# Tuning a nanobody against a Toprim domain protein

The starting design is a 116-residue nanobody that sits with its CDR2 loop across a mostly helical face of a Toprim domain-containing protein from Desulfurobacterium. Every structure here is computer-generated, and every effect on binding is predicted from those models, not measured.

Target: MEREKQRKLKLWLMELKNFINRTENTIIVVEGKRDKIALKKFGIDRVYPLKGKGFHDFAQILSDEIKPQSIILITDFDPEGEIIFQKLQKIFSRYNLPIDTSFREELRKTGIKFVEEIPKRIFK

Starting nanobody: QVQLVESGGGLVQPRGSLRLSCAASGFTFSLNIMSWYRQAPGKEREMVSTISYLGFFTNYSDSVKGRFTISRDNAKNTVYLHMNSLKPEDTAVYYCNAENNPRNPWGQGTQVTVSS

Here is the predicted structure of the unmutated complex.
């Protein structure tokens, strides 16, 4: 089980990295700067932390200025992260933003609780 | 303008095999998770399989797991369903769709009939 969850995490990173690199205007939204730093260790860029931003203000900028082809929402799986995820889905949907939830859903199956833990789980 | 054209169905004997194809147009295929569904007479449409953007993740319903294989070719805007060890219970009209756009119209589907 632990070996299988680690394989899923590696596959998850591979698909995310390849998907973001093959799409010009896909962005990743995470909770904080540490999550962004964690993903950058695997060469995953265009990661935007939420901390310090109003959710409606951010949604407005995405809708009017950035106009991404897809927004991958990845928040932590603790109670706060679940609440943030639900709020973002509602707000971004109101702005007709193109939300992907599948990457977070597959990440949950790996047993990760916090996005910032990913490097420790891979590089042990 | 979304168009999904399923093909490859037919009449087949039990334990036989078929390969379904779905040609997609009117949307950016590579930005969509693709799925196969089926609907038997008098039953609700049910999910059969899904495939992620690049194919690294696939999921299957319990009823087809181990017998069916989903694949995709993003260069051809096509998703496939390889069906092996077919059973009379697999008889249905098979449809594909893109999961990232829930308002996509359904295609005509392709009939799979497994003789009893």
């Amino acid at each position: 089980m632990e070996r299988e969850k680690q394989r899923k995490l590696k596959l998850w990173l591979m698909e995310l990295k390849n998907f973001i690199n093959r799409t010009e205007n896909t962005i990743i939204v995470v909770e904080g700067k540490r999550d962004k730093i964690a993903l950058k260790k695997f060469g995953i860029d265009r990661v935007y932390p939420l901390k310090g931003k109003g959710f409606h203000d951010f949604a407005q900028i995405l809708s009017d200025e950035i106009k991404p082809q897809s927004i991958i929402l990845i928040t932590d799986f603790d109670p706060e992260g679940e609440i943030i995820f639900q709020k973002l889905q509602k707000i971004f949907s109101r702005y007709n933003l193109p939300i992907d939830t599948s990457f977070r859903e597959e990440l949950r199956k790996t047993g990760i609780k916090f996005v910032e833990e990913i490097p420790k789980r891979i590089f042990k | 303008q979304v168009q999904l054209v399923e093909s490859g169905g037919g009449l087949v004997q039990p334990r036989g095999s078929l390969r379904l194809s779905c040609a997609a147009s009117g949307f950016t295929f590579s930005l969509n998770i693709m799925s196969w569904y089926r609907q038997a007479p008098g039953k609700e449409r049910e999910m059969v399989s899904t495939i992620s953007y690049l194919g690294f993740f696939t999921n299957y319903s319990d009823s087809v797991k181990g017998r069916f294989t989903i694949s995709r070719d993003n260069a051809k805007n096509t998703v496939y369903l390889h069906m092996n060890s077919l059973k009379p219970e697999d008889t249905a009209v098979y449809y594909c769709n893109a999961e990232n756009n829930p308002r996509n119209p359904w295609g005509q589907g392709t009939q799979v009939t497994v003789s009893s």

Numbering runs sequentially along each chain, not by an antibody scheme. The binder's Ser52 and the backbones of Tyr53, Leu54 and Phe56 hydrogen-bond to the target's Glu15. To one side, binder Leu31 and Tyr53 rest on target Phe19. To the other, binder Phe57 lies against target Leu11, Trp12 and Glu106.

Each step makes one or two swaps in the parent sequence, the best design so far, and is ranked against it.

## 1. Y53E and L54W

Together, Y53E and L54W rank far worse. In the parent sequence, Tyr53 touches target Phe19 and Phe103 and hydrogen-bonds to Asp100, while binder Leu54 lies along the target's Glu15 helix. The variant cannot be placed reliably. Glutamate may be repelled by Asp100, or tryptophan may be too bulky.

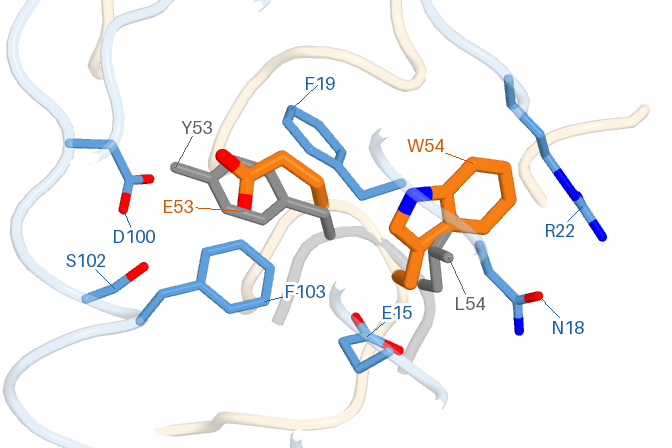
Y53E and L54W near target Glu15, Phe19 and Asp100, with old side chains gray, new ones orange and target residues blue. Only one of the repeated predictions is pictured each time, with dashes for its possible hydrogen bonds; the text follows the consensus of the predictions, so the two can differ.

## 2. S52K and G55A

Pairing S52K with G55A also ranks far worse, leaving no dependable pose. Both original residues are small and sit by target Glu15, which Ser52 hydrogen-bonds and Gly55 only grazes. Either larger side chain could crowd that spot.

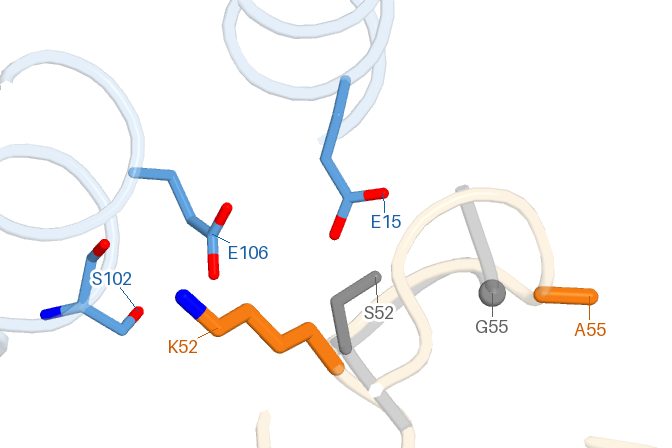
S52K and G55A overlaid on the parent's pose, near target Glu15, Ser102 and Glu106.

## 3. N59D

N59D alone ranks far worse. Binder Asn59 only brushes target Glu106 and Lys109, yet the pose becomes uncertain once it is replaced. Aspartate has nearly the same shape, so its negative charge near Glu106 is a plausible cause.

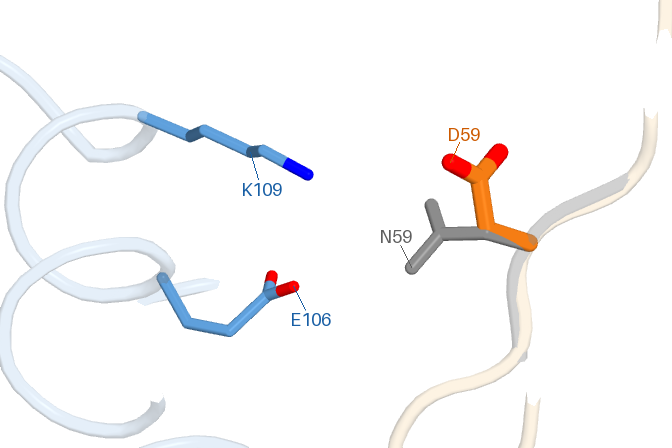
N59D overlaid on the parent's pose, beside target Glu106 and Lys109.

## 4. E99K and P102R

With E99K and P102R in CDR3, the design ranks better and becomes the parent sequence. Arg102 reaches target Pro98, where proline had no lasting contact, while position 99 makes none before or after.

Elsewhere, binder Ser30 gains a hydrogen bond to target Arg22, and binder Phe56 meets target Leu11. The binder's Gly55 gains a backbone bond to Glu15 as Tyr53 loses its own. The benefit could come from either swap, perhaps through these wider shifts.

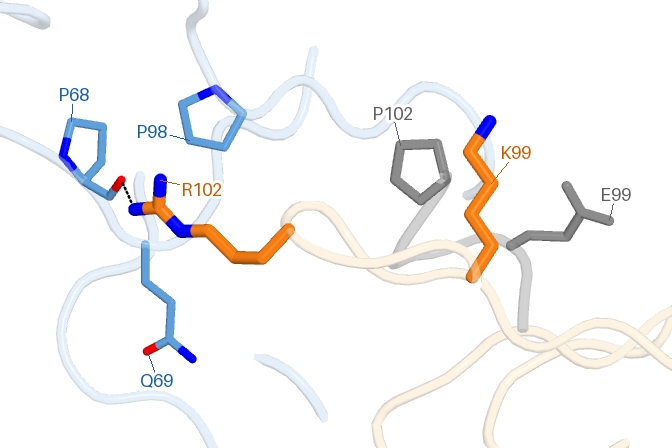
E99K and P102R near target Pro68, Gln69 and Pro98, with the old binder overlaid on the new pose.

## 5. Y53F

Y53F ranks worse. The ring still rests on target Phe19 and Phe103, but without the hydroxyl its hydrogen bond to Asp100 disappears. That bond appears to matter, and a new contact between binder Phe57 and target Lys8 does not make up for it.

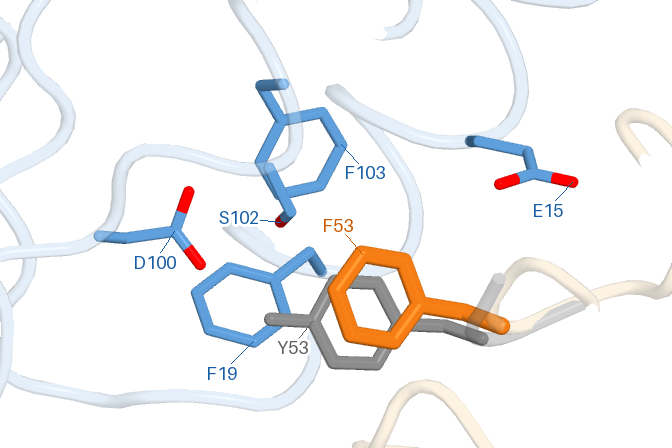
Y53F among target Phe19, Asp100 and Phe103.

## 6. S52G and N101F

The combination of S52G and N101F ranks far worse and gives no trustworthy placement. It removes two polar side chains: Ser52, which bonds to target Glu15, and Asn101, which bonds to target Ser70 and touches Pro98. This step cannot separate their effects.

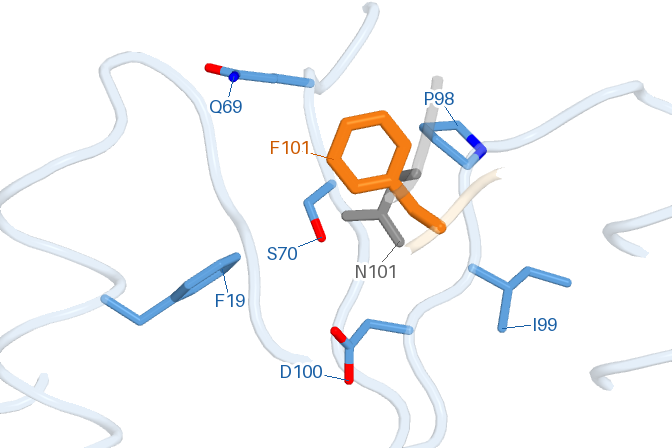
N101F near target Ser70, Pro98 and Ile99.

## 7. G55Q

After G55Q, the design ranks far worse. In the parent sequence, Gly55 offers its backbone to target Glu15; with glutamine, no clear pose emerges. Glycine allows backbone angles that other residues resist, and this turn may need them.

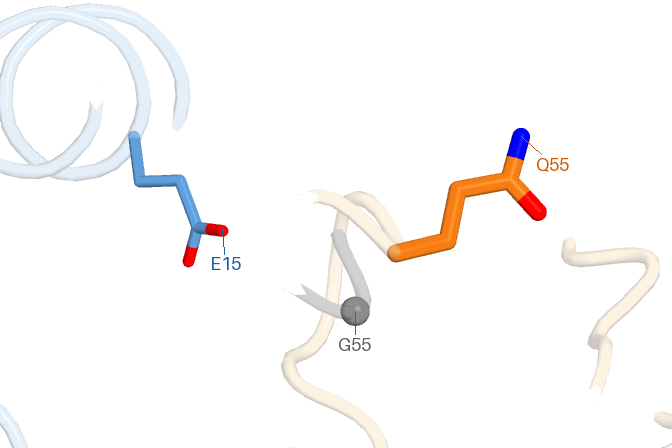
G55Q beside target Glu15.

## 8. L54A

L54A ranks far worse. Alanine keeps the backbone bond to target Glu15 and the contact with Asn18, but no longer packs against Glu15. Elsewhere, binder Tyr53 and Asn59 gain hydrogen bonds while Asn101 loses one. These mixed changes hardly explain so large a drop, though a methyl group probably covers too little of the helix.

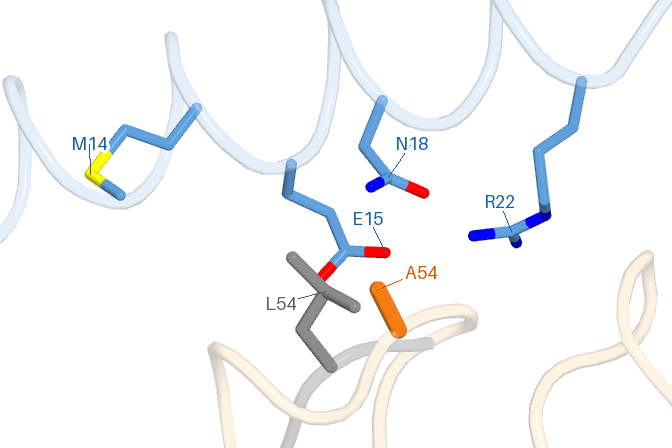
L54A near target Glu15, Asn18 and Arg22.

## 9. F57Q and T58L

The variant carrying F57Q and T58L ranks far worse, and its position on the target is unresolved. Binder Phe57 covers target Leu11, Trp12 and Glu106, whereas Thr58 scarcely reaches target Lys109. Polar glutamine may suit that partly greasy patch poorly, but T58L could also contribute.

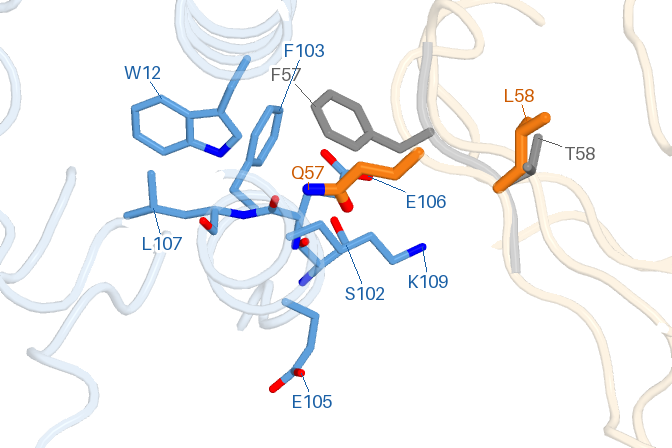
F57Q and T58L overlaid on the parent's pose, near target Trp12, Glu106 and Lys109.

## 10. S52G

On its own, S52G ranks far worse, again without a reliable pose. Losing the hydroxyl that bonds to target Glu15 is the likely cause, perhaps along with a floppier loop. This swap is enough to account for the drop in step 6.

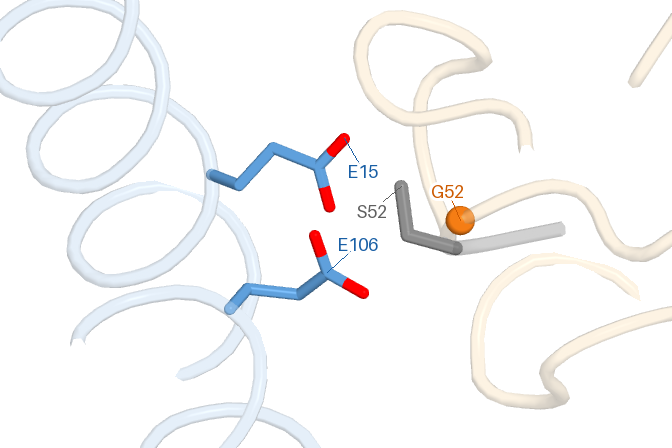
S52G near target Glu15 and Glu106.

## 11. S52K

S52K by itself ranks far worse too. Lysine might seem a natural partner for target Glu15, but the modelled complex loses its definition. Since both shrinking and lengthening Ser52 hurt, the site seems to need a short hydrogen-bond donor.

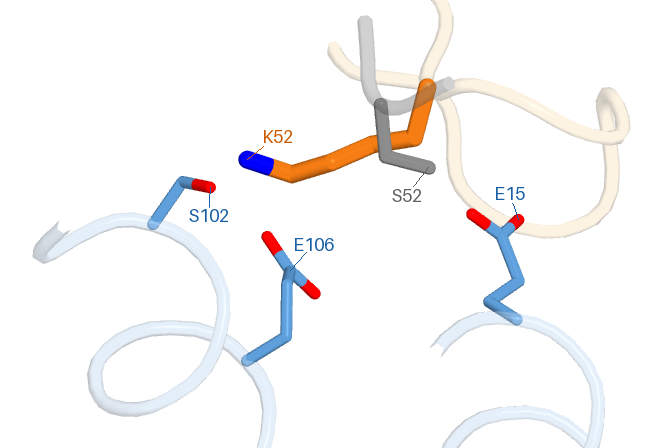
S52K near target Glu15, Ser102 and Glu106.

## 12. S30P and G55Y

S30P plus G55Y ranks far worse, with no convincing placement. Proline removes the hydroxyl of Ser30, a hydrogen-bond partner of target Arg22, and tyrosine puts a large ring in the turn beside target Glu15. Step 7 casts suspicion on losing glycine, though it does not clear the proline.

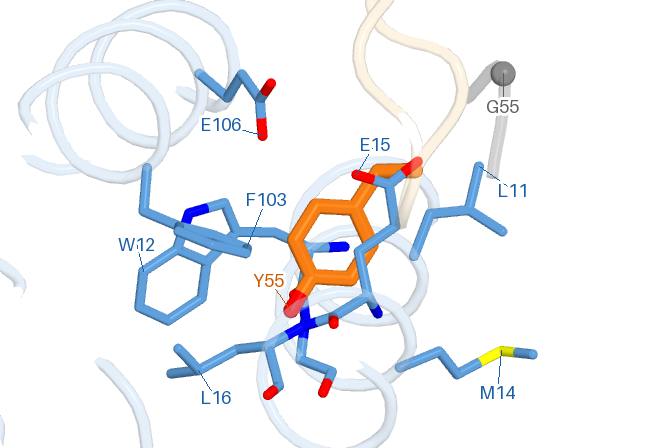
G55Y overlaid on the parent's pose, near target Leu11, Trp12 and Glu15.

## 13. L54Y and F57M

L54Y with F57M ranks better, and both swaps join the parent sequence. Tyr54 keeps leucine's contacts with target Glu15 and Asn18 and extends to Phe19 and Arg22. Flexible Met57 retains target Trp12 and Glu106, trading Leu11 for Glu15 and Phe103.

Binder Tyr53 also regains its backbone bond to Glu15, while Ser30 and Asn101 lose their bonds to target Arg22 and Ser70. A snugger fit around Glu15 may explain the gain, but neither swap can take sole credit.

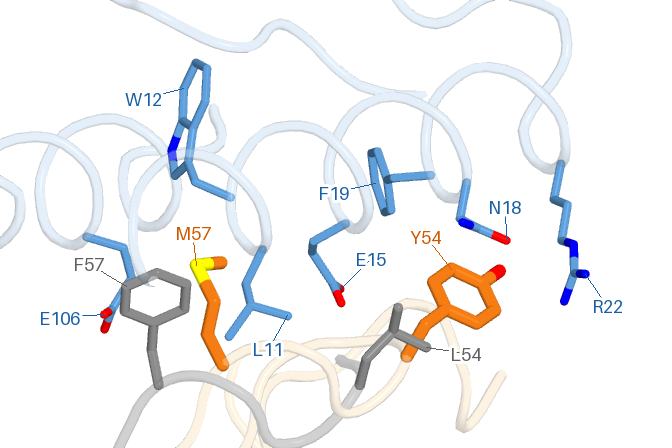
L54Y and F57M among target Trp12, Glu15, Phe19 and Arg22.

## 14. N101Y

N101Y ranks better and is carried forward. Asn101 touches target Pro98 and Ile99 and bonds to the Pro98 backbone. Tyrosine gives up that bond but spreads across Leu97 as well, and binder Arg102 loses a bond to the target's Asn96 backbone. Broader coverage of this nonpolar loop apparently outweighs both losses.

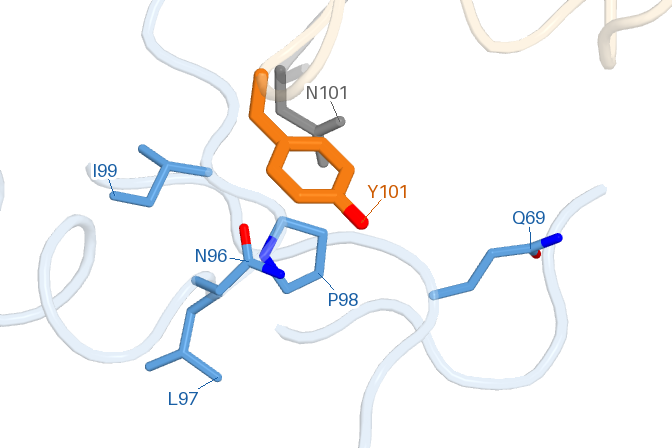
N101Y beside target Leu97, Pro98 and Ile99.

## 15. L31Q and N59H

With L31Q and N59H, the design ranks far worse and has no credible pose. In the parent sequence, Leu31 rests on target Phe19 and Gln69, and Asn59 now hydrogen-bonds to target Glu106 and Lys109. Glutamine may weaken the hydrophobic contact, or histidine may miss those bonds.

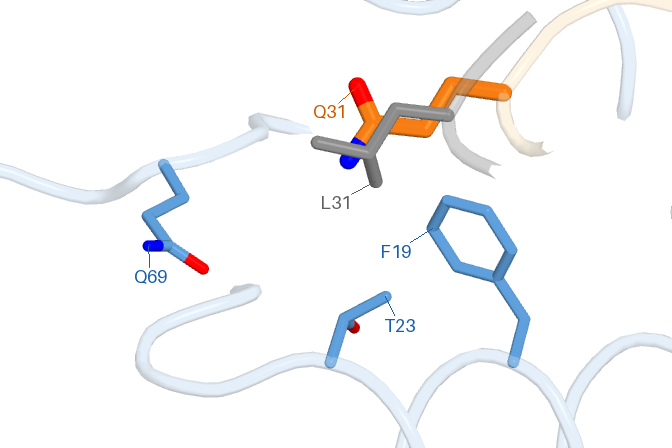
L31Q near target Phe19, Thr23 and Gln69.

## 16. Y54H and F56Y

The pair Y54H and F56Y ranks far worse, leaving the binding geometry in doubt. Both original residues flank target Glu15, with Tyr54 reaching target Phe19 and Arg22, and Phe56 covering target Leu11 and Met14. Histidine may cover too little, or the added hydroxyl may sit badly among nonpolar neighbors.

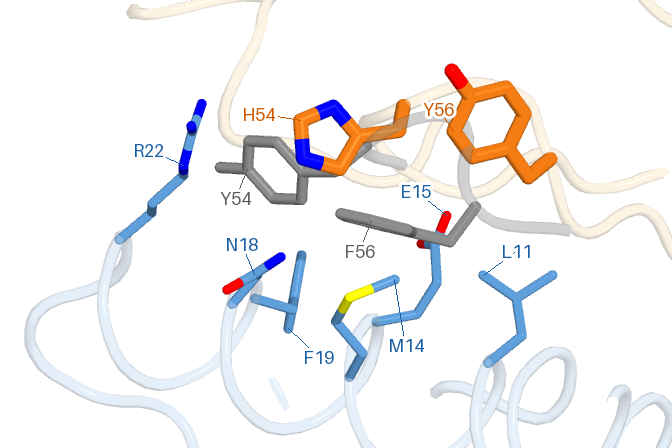
Y54H and F56Y near target Leu11, Met14, Glu15 and Phe19.

## What this target wants

The best design comes from step 14. It carries L54Y, F57M, E99K, N101Y and P102R, ranks far better than the start, and has a confidently predicted interface.

Final nanobody: QVQLVESGGGLVQPRGSLRLSCAASGFTFSLNIMSWYRQAPGKEREMVSTISYYGFMTNYSDSVKGRFTISRDNAKNTVYLHMNSLKPEDTAVYYCNAKNYRRNPWGQGTQVTVSS

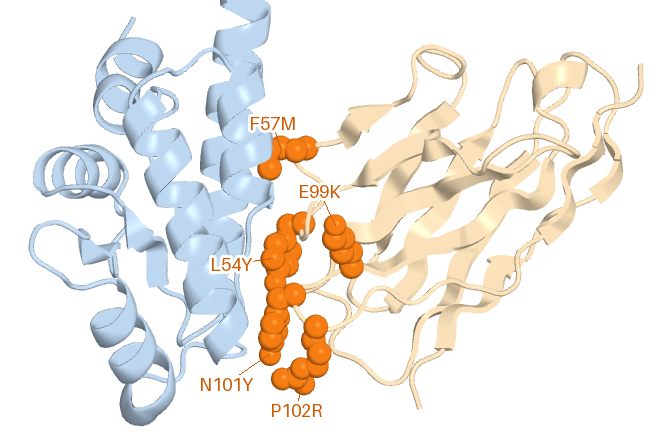
The final complex, with the target pale blue, the binder pale orange and side chains changed from the start as orange spheres.

The predictions favor a CDR2 loop wrapped around target Glu15, holding it through Ser52 and the backbones of binder residues 53 to 56. They prefer serine at 52, glycine at 55, and a tyrosine at 53 whose hydroxyl reaches target Asp100.

Around that polar center, they favor sizeable hydrophobic or aromatic side chains: binder Tyr54, Phe56 and Met57 on the helices, and Tyr101 over the target loop from Leu97 to Ile99. Binder Leu31 adds nonpolar contact, and neutral Asn59 bridges target Glu106 and Lys109. The evidence for positions 31, 56 and 57, and for tyrosine at 54, comes only from paired swaps.

The clearest things to avoid, by these predictions, are glycine or lysine at 52, losing the hydroxyl at 53, shrinking 54 to alanine, adding a side chain such as glutamine at 55, and placing a negative charge at 59.